Student: The target is a YCII-related domain-containing protein from Pseudomonadota, possibly just one domain of it: MKYMLAIFEDEANYPGGEDGEAWRAVLGKHMAFGGALAQAGVEFSGAGLHLSHSATTVRTAADGSQAVHDGPYAETKELLGGFYVIEVASLDEAIAWAKQVPHGAHGAVEVRPVLGMPG

The starting binder is an antibody Fv: VH: QVQLVESGGGVVQPGGSLRLSCAASGFTFSDYDMHWVRQVPGKGLEWVAIINKKGSFTYYADSVQGRFTISRDNSKKTLFLRMNSLRAEDTAVYYCAKRLSFSSPLGYWGQGTLVTVSS VL: DIQMTQSPSTLSASVGDRVTITCRASQGIINYLAWYQQKPGKAPKLLIYKASSLQSGVPSRFSGSGSGTEFTLTITSLQPEDFATYYCQQGFGPTTFGQGTKVEIK

Modelled complex:
């Protein structure tokens, strides 16, 4: 079964943004996590995202009109920072892998089953 | 029958460079991630590096990061390890290895090639 | 990194003995554990994967058990060809091996 591991982060953990040491450190930890998945033979895909200031949001109103705004959709403290899609035997295994996902303080990983339709 | 044959080992001075090759046969090489594992004679095993089936993802043990480069040529069914800035502690038998299938440990190993780093 | 600790480091046994080797992980690895046999001058040979699954062509006197942090390889009737060094390997984090257990003739 395939599961998405959606990573939510407090971007205050990355002083200096994408030029900072904290950012480089977390990218290194994600390389190690990807290394562990690969060595275990777990089929996976995913991407890290640029910080939320690079986001653009397209919103559709109830009347069907559309607006385009700079910034992320969510106005929360923890913002989407990246994701993995992994193929494992059970939800319990997906949760075990999710516990290894790197993130800064107050980060979270949402584990959600992927619909069976190929992309 | 799966076969992995390493070559390119030898004696080299500290700070030197060496390129190991692993010729693969008996399986669809481009379907599998490939690994290097090393063993100091008379000692235990140390995983060194992985490269995914497409060659788009690599990961290294901390002990070799920045000095070693894993690569592959799927058309020639060959795995490579370029070793730079060699140190005495890099002296080992180097094995290439392949998983059995998805979510399996290293099931197939070559015979190994000896690298000796000495002045 | 996940550290793998094997015990004992060396084991003396006679043909026909029951032999048990233990491997402990520094954190939980579910069942992502393999056992290898290595004879001098040879590459490691996979015996057990997923903690308890016997690899094709491996004699049934070999068995594996355990989950989480503690794992055991058992040889129920040691044969002359079983004198070798045995390694465990975890596959839940970046790959690491136990330091090995040498099984020697008594």
């Amino acid at each position: 079964m395939k599961y998405m591991l959606a990573i939510f982060e407090d971007e205050a953990n990355y002083p200096g943004g994408e030029d900072g040491e904290a950012w480089r450190a977390v990218l290194g930890k994600h390389m190690a996590f990807g290394g562990a998945l690969a060595q275990a033979g777990v089929e996976f895909s995913g991407a890290g995202l640029h910080l939320s200031h690079s986001a653009t949001t397209v919103r559709t109103a109830a009347d069907g009109s559309q607006a385009v705004h700079d910034g992320p959709y969510a106005e929360t403290k923890e913002l989407l920072g990246g994701f993995y899609v992994i193929e494992v035997a059970s939800l319990d295994e997906a949760i075990a892998w999710a516990k290894q996902v790197p993130h800064g303080a107050h980060g979270a990983v949402e584990v959600r089953p992927v619909l069976g339709m190929p992309g | 029958q799966v076969q992995l044959v390493e070559s390119g080992g030898g004696v080299v001075q500290p700070g030197g460079s060496l390129r190991l090759s692993c010729a693969a046969s008996g399986f669809t090489f481009s379907d599998y991630d490939m690994h290097w594992v090393r063993q100091v004679p008379g000692k235990g095993l140390e995983w060194v590096a992985i490269i995914n089936k497409k060659g788009s993802f690599t990961y290294y043990a901390d002990s070799v990061q920045g000095r070693f480069t894993i690569s592959r040529d799927n058309s020639k069914k060959t795995l490579f390890l370029r070793m730079n800035s060699l140190r005495a502690e890099d002296t080992a038998v180097y094995y290439c290895a392949k998983r059995l299938s998805f979510s399996s440990p290293l099931g197939y190993w070559g015979q190994g090639t000896l690298v000796t780093v000495s002045s | 990194d996940i550290q793998m600790t094997q015990s004992p480091s060396t084991l003396s046994a006679s043909v026909g003995d029951r032999v048990t080797i233990t491997c402990r992980a520094s954190q939980g690895i579910i069942n992502y554990l393999a056992w290898y046999q290595q004879k001098p001058g040879k590459a490691p040979k996979l015996l057990i994967y997923k903690a308890s699954s016997l690899q094709s062509g491996v004699p049934s006197r070999f068995s594996g058990s355990g989950s989480g942090t503690e794992f055991t390889l058992t040889i129920t009737s040691l044969q002359p060809e079983d004198f070798a060094t045995y390694y465990c390997q975890q596959g839940f984090g970046p790959t690491t091996f136990g330091q090995g257990t040498k099984v020697e003739i008594k």

Where do they meet?

Tutor: Mainly on two helical stretches of the target. The heavy chain covers Met31 to Gln39 and reaches Gly41 and Glu43 beyond. The light chain shares Gln39 and also contacts Ala36, Ala40, Glu93, Ala96, Trp97 and Gln100. Binder residues carry H: or L: and are numbered sequentially along each chain; unprefixed residues are the target's. Every structure and outcome here is a computer prediction, with no laboratory measurement behind it.

Student: What happens with H:p.Phe57Tyr and L:p.Tyr32Leu?

Tutor: The design is a poorer predicted binder than the start, with no reliable placement. H:Phe57 in CDR-H2 lay against Met31, Gly34 and Gly35, while L:Tyr32 in CDR-L1 hydrogen-bonded to Glu93 and Trp97. Leucine cannot make those bonds, though either edit could be responsible.

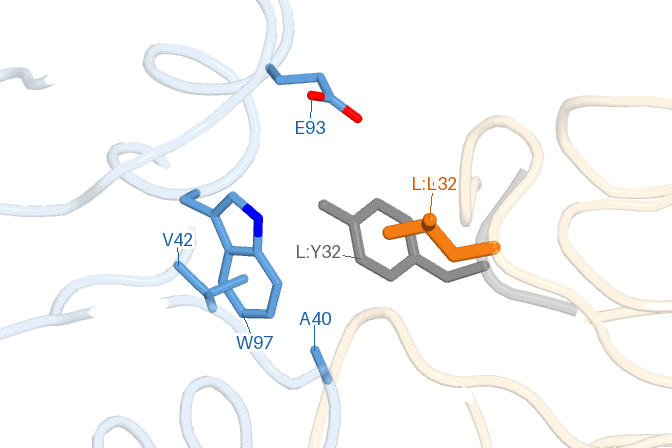
L:p.Tyr32Leu, overlaid on the earlier pose near Ala40, Glu93 and Trp97, with the old side chain gray, the new orange and target residues blue. The close-ups each come from a single predicted structure, whose polar contacts are dashed; a bond that most other predictions lack is treated as absent in the text.

Student: And H:p.Lys53His with H:p.Arg99Thr?

Tutor: They give a poorer predicted binder, its position uncertain. H:Lys53 formed a salt bridge with Glu43, and H:Arg99 in CDR-H3 rested on Gly41. Both replacements are shorter and usually uncharged, so reach or charge may be missing.

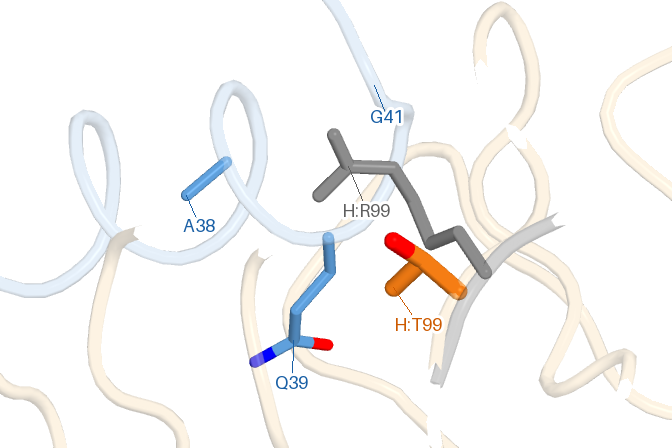
H:p.Arg99Thr beside Ala38, Gln39 and Gly41.

Student: How about L:p.Tyr32Arg with L:p.Gly91Ile?

Tutor: Again a poorer predicted binder, without a trustworthy pose. Arginine could in principle pair with Glu93, but gives up the ring that lay against Ala40 and Trp97. L:Gly91 in CDR-L3 only grazed the target, and isoleucine's own effect is unknown.

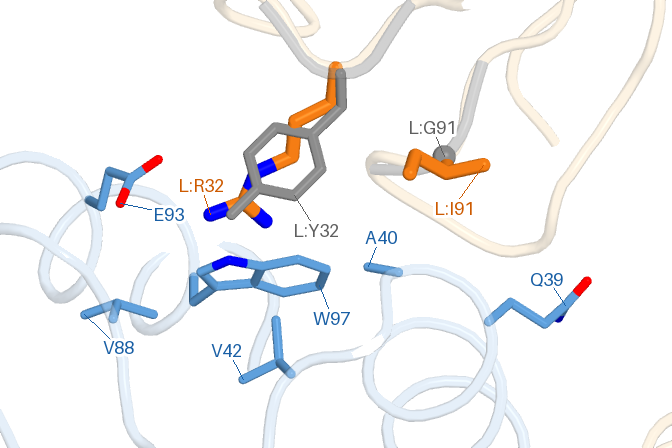
L:p.Tyr32Arg and L:p.Gly91Ile, overlaid on the earlier pose near Gln39, Ala40, Glu93 and Trp97.

Student: What about H:p.Tyr59Ala and L:p.Tyr32Val?

Tutor: This design is a poorer predicted binder and cannot be placed with confidence. H:Tyr59 covered Met31, Ala32 and Gly35. Shrinking both tyrosines probably leaves each helix less well covered, and valine cannot hydrogen-bond to Glu93 or Trp97.

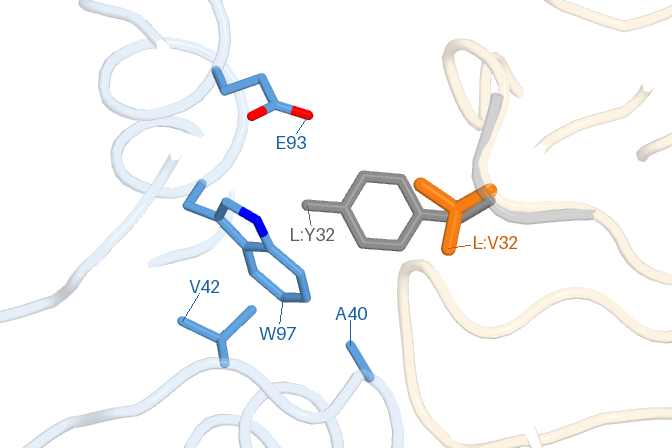
L:p.Tyr32Val, overlaid on the earlier pose near Ala40, Glu93 and Trp97.

Student: And H:p.Arg99Gln alone?

Tutor: That suffices to make a poorer predicted binder, with no dependable pose. Arginine's contact with Gly41 hardly explains this, but a lone edit suggests that the side chain matters.

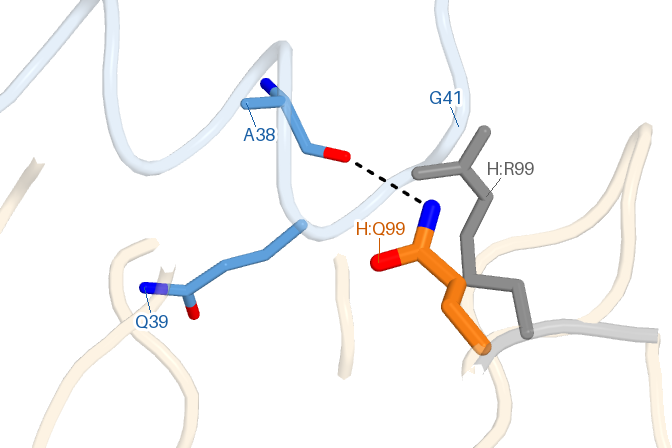
H:p.Arg99Gln beside Ala38, Gln39 and Gly41.

Student: What does H:p.Ile50Ala do?

Tutor: It yields a poorer predicted binder whose placement is unclear. H:Ile50 in CDR-H2 sat against Ala38 and Gln39, and alanine is probably too small to fill that space.

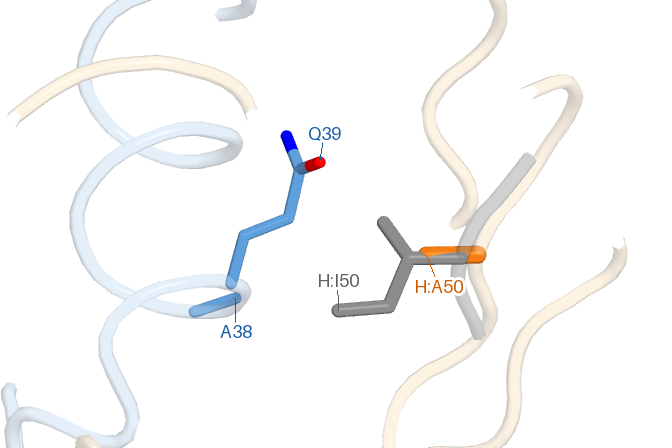
H:p.Ile50Ala, overlaid on the earlier pose near Ala38 and Gln39.

Student: How do H:p.Arg99Lys and H:p.Ser103Gly fare?

Tutor: The pair makes a poorer predicted binder, again not reliably positioned. Lysine keeps the charge by Gly41 but lacks arginine's flat guanidinium group. H:Ser103 just brushed Ala40, Gly41 and Val42, and glycine may loosen its loop.

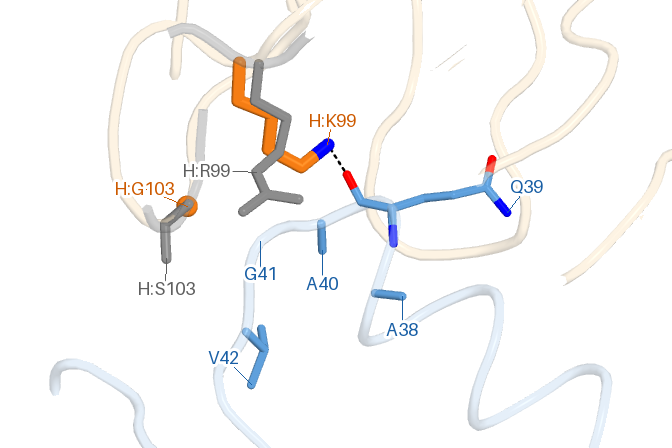
H:p.Arg99Lys and H:p.Ser103Gly beside target residues Ala38 to Val42.

Student: And H:p.Ser104Arg with L:p.Phe92Tyr?

Tutor: It is a poorer predicted binder with an unresolved pose, so the start remains the current lead. H:Ser104 skimmed Gln39 and Ala40, where arginine may not fit. L:Phe92 nestled against Ala96, Trp97 and Gln100, where an added hydroxyl might be awkward to bury.

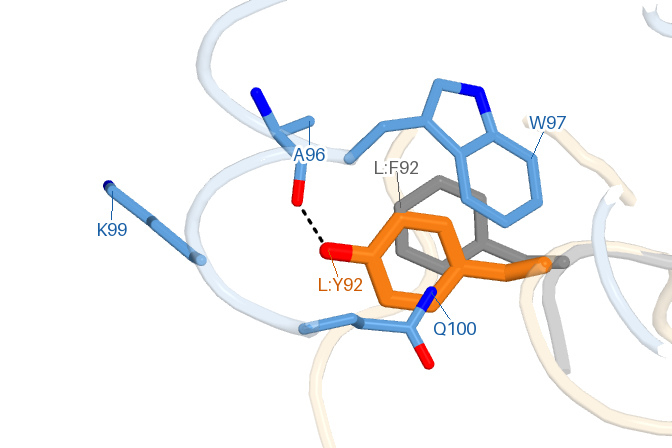
L:p.Phe92Tyr beside Ala96, Trp97, Lys99 and Gln100.

Student: What comes of L:p.Gly91Phe and L:p.Gly93Met?

Tutor: A better predicted binder, which becomes the current lead. Both glycines scarcely reached the target. Now L:Phe91 rests on Ala40, and L:Met93 on Ala36 and Gln100. The added nonpolar contact apparently outweighs losing hydrogen bonds from H:Trp47 and L:Thr95 to Gln39, and from the L:Phe92 backbone to Gln100.

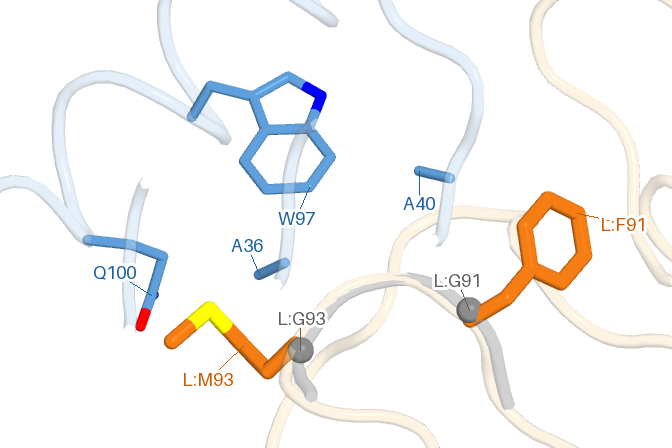
L:p.Gly91Phe and L:p.Gly93Met beside Ala36, Ala40, Trp97 and Gln100.

Student: From there, what about H:p.Phe102Lys and L:p.Phe91Leu?

Tutor: This design is a better predicted binder and takes over as the current lead. H:Phe102 lay against Glu43, whereas the lysine merely brushes Ala38. L:Leu91 keeps Ala40 and adds Gln39. The binder also shifts: H:Ile50 and H:Asn52 gain Met31, and H:Phe57 gains Leu27, while H:His35 and H:Trp47 leave Gln39 and H:Ile50 leaves Ala38. Covering that hydrophobic patch may be the benefit, but neither edit can be credited alone.

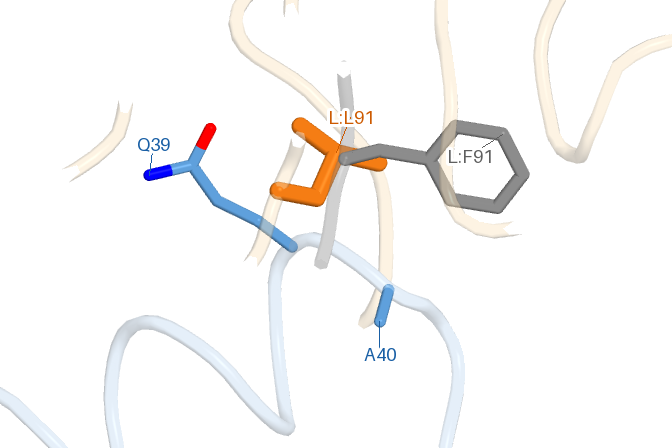
L:p.Phe91Leu beside Gln39 and Ala40.

Student: And H:p.Pro105Ile?

Tutor: The result is a far poorer predicted binder, with no credible pose. H:Pro105 had only marginal contact with Gln39, so its role may be to hold CDR-H3 in shape.

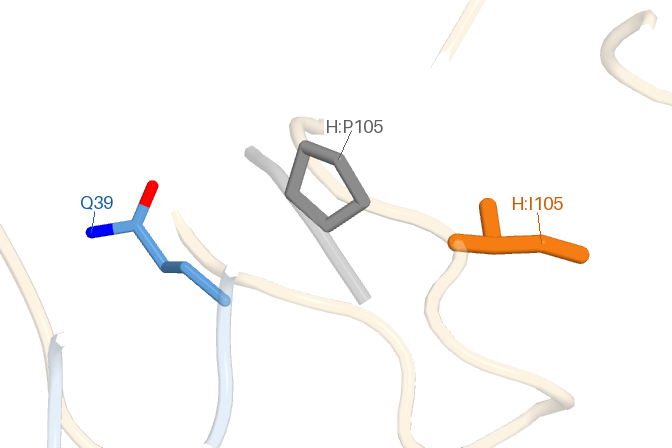
H:p.Pro105Ile, overlaid on the earlier pose near Gln39.

Student: What of H:p.Thr58Tyr?

Tutor: It is about as good a predicted binder as the current lead, which stays. Threonine grazed Gly28 and Met31; tyrosine also reaches Arg24, but just as lightly, and L:Lys50 loses Gly41. The ring seems to find little to hold.

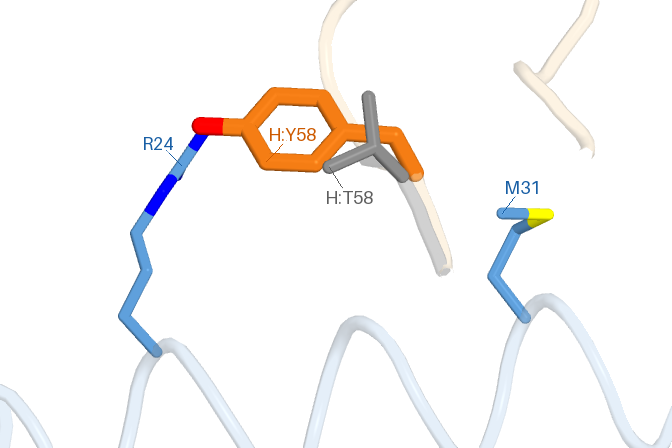
H:p.Thr58Tyr beside Arg24 and Met31.

Student: How about H:p.Phe57Val, H:p.Tyr59Asp and H:p.Arg99Leu?

Tutor: Together they make a poorer predicted binder. H:Val57 keeps Leu27 and Met31 but loses Gly28. H:Asp59 retains tyrosine's contacts with Lys29 and Ala32, adding Gly28 and a salt bridge to Lys29. H:Leu99 meets Ala38 and Gln39, as arginine did. The contacts don't explain the decline; perhaps an exposed salt bridge cannot repay the loss of larger side chains.

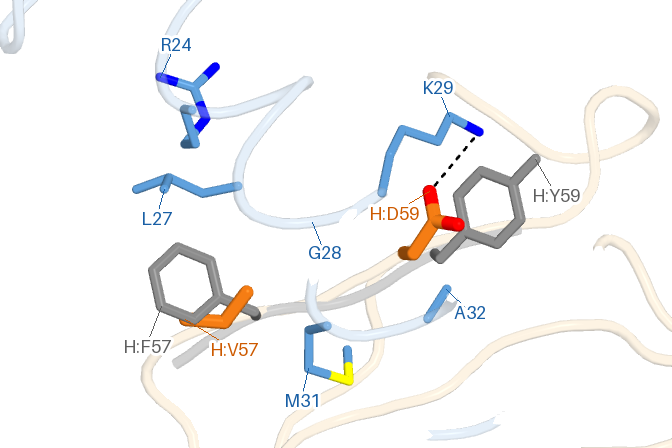
H:p.Phe57Val and H:p.Tyr59Asp beside Leu27, Gly28, Lys29, Met31 and Ala32.

Student: And L:p.Leu91Tyr?

Tutor: That is a much poorer predicted binder. Tyrosine keeps Ala40 but loses Gln39, and the binder slips toward its earlier position. H:His35 and H:Trp47 regain Gln39, while H:Ile50 and H:Asn52 leave Met31 and H:Phe57 leaves Leu27. The contacts resemble those with phenylalanine here, suggesting that a ring suits the shifted pose less well than leucine.

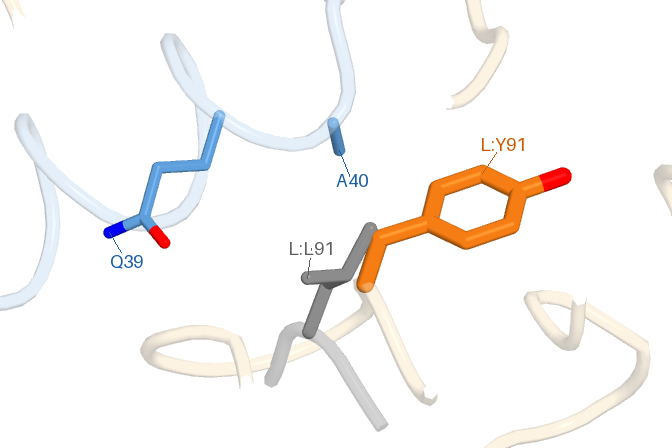
L:p.Leu91Tyr beside Gln39 and Ala40.

Student: What happens with H:p.Asn52Asp?

Tutor: It gives a better predicted binder, now the current lead. Both side chains lie against Met31, so contacts don't account for the gain. Aspartate's charge might help stabilize CDR-H2, but that is conjecture.

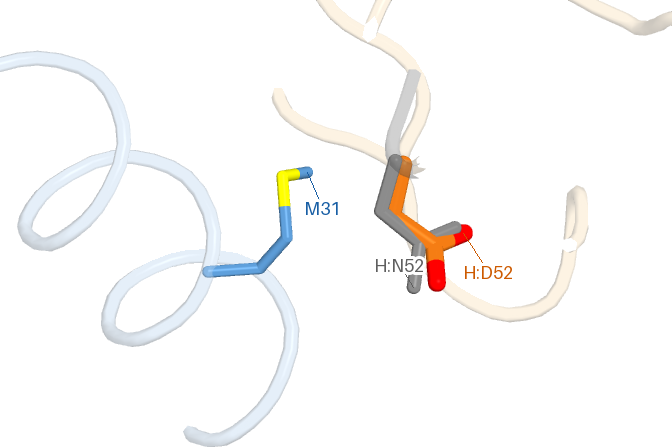
H:p.Asn52Asp beside Met31.

Student: And H:p.Phe57Leu, H:p.Thr58Gln and L:p.Ile30Val?

Tutor: The combination is a better predicted binder and becomes the current lead. H:Leu57 holds Leu27 and Met31, giving up Gly28. H:Gln58 hydrogen-bonds to Arg24, which threonine did not reach. L:Val30 in CDR-L1 keeps Glu93 but drops Ala96. Elsewhere, L:Leu91 loses Ala40, and L:Met93 loses a backbone hydrogen bond to Gln100. The Arg24 bond plausibly helps, though its effect isn't isolated.

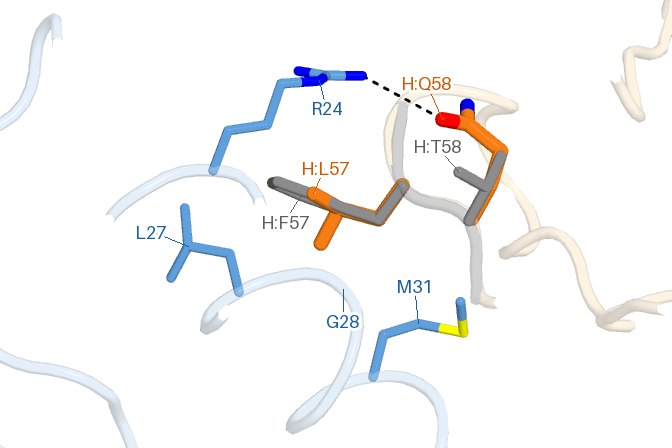
H:p.Phe57Leu and H:p.Thr58Gln beside Arg24, Leu27, Gly28 and Met31.

Student: What about L:p.Leu91Pro with L:p.Met93Trp?

Tutor: They produce a far poorer predicted binder. L:Pro91 keeps Gln39 and adds Ala40, H:Tyr59 gains Gly28, and L:Gln89 hydrogen-bonds to Gln39. However, L:Trp93 touches only Ala32, where methionine also covered Ala36. Proline may distort CDR-L3, or tryptophan may be too bulky for this helix face.

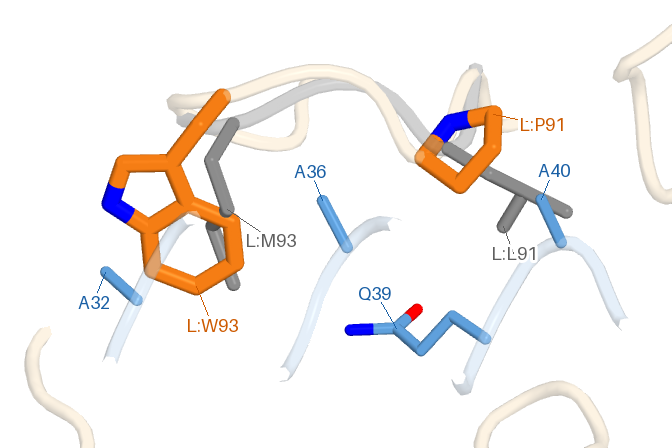
L:p.Leu91Pro and L:p.Met93Trp beside Ala32, Ala36, Gln39 and Ala40.

Student: Which design is best overall?

Tutor: The one carrying H:p.Asn52Asp, H:p.Phe57Leu, H:p.Thr58Gln, H:p.Phe102Lys, L:p.Ile30Val, L:p.Gly91Leu and L:p.Gly93Met. It is a far better predicted binder than the start, although confidence in its interface is only moderate.

Its sequence is: VH: QVQLVESGGGVVQPGGSLRLSCAASGFTFSDYDMHWVRQVPGKGLEWVAIIDKKGSLQYYADSVQGRFTISRDNSKKTLFLRMNSLRAEDTAVYYCAKRLSKSSPLGYWGQGTLVTVSS VL: DIQMTQSPSTLSASVGDRVTITCRASQGIVNYLAWYQQKPGKAPKLLIYKASSLQSGVPSRFSGSGSGTEFTLTITSLQPEDFATYYCQQLFMPTTFGQGTKVEIK

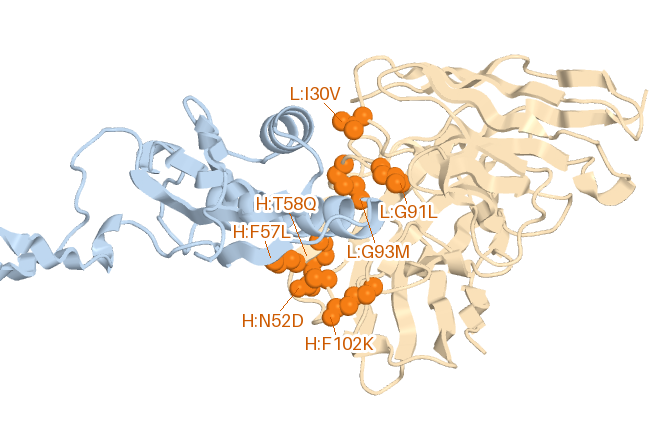
The final complex, with the target pale blue, the binder pale orange and side chains that differ from the start as orange spheres.

Student: So what does this target want from a binder?

Tutor: The predictions favor nonpolar cover along its helix: H:Ile50 and H:Leu57 around Met31 and Leu27, H:Tyr59 over Lys29 and Ala32, L:Met93 over Ala32 and Ala36, and L:Leu91 against Gln39. On the other helix they favor aromatics, with L:Phe92 against Ala96, Trp97 and Gln100, and L:Tyr32 hydrogen-bonding to Glu93 and Trp97. Polar residues complete the site: H:Asp52 beside Met31, H:Gln58 bonding to Arg24, and H:Arg99 along Ala38 and Gln39.

They argue most directly against shrinking H:Ile50, swapping H:Arg99 for glutamine, trading H:Pro105 for isoleucine, or replacing L:Leu91 with tyrosine. Every design that replaces L:Tyr32 also fares worse, though always alongside another edit. An extra salt bridge or hydrogen bond is no guarantee of a better predicted binder; a close fit to these helices appears to matter more.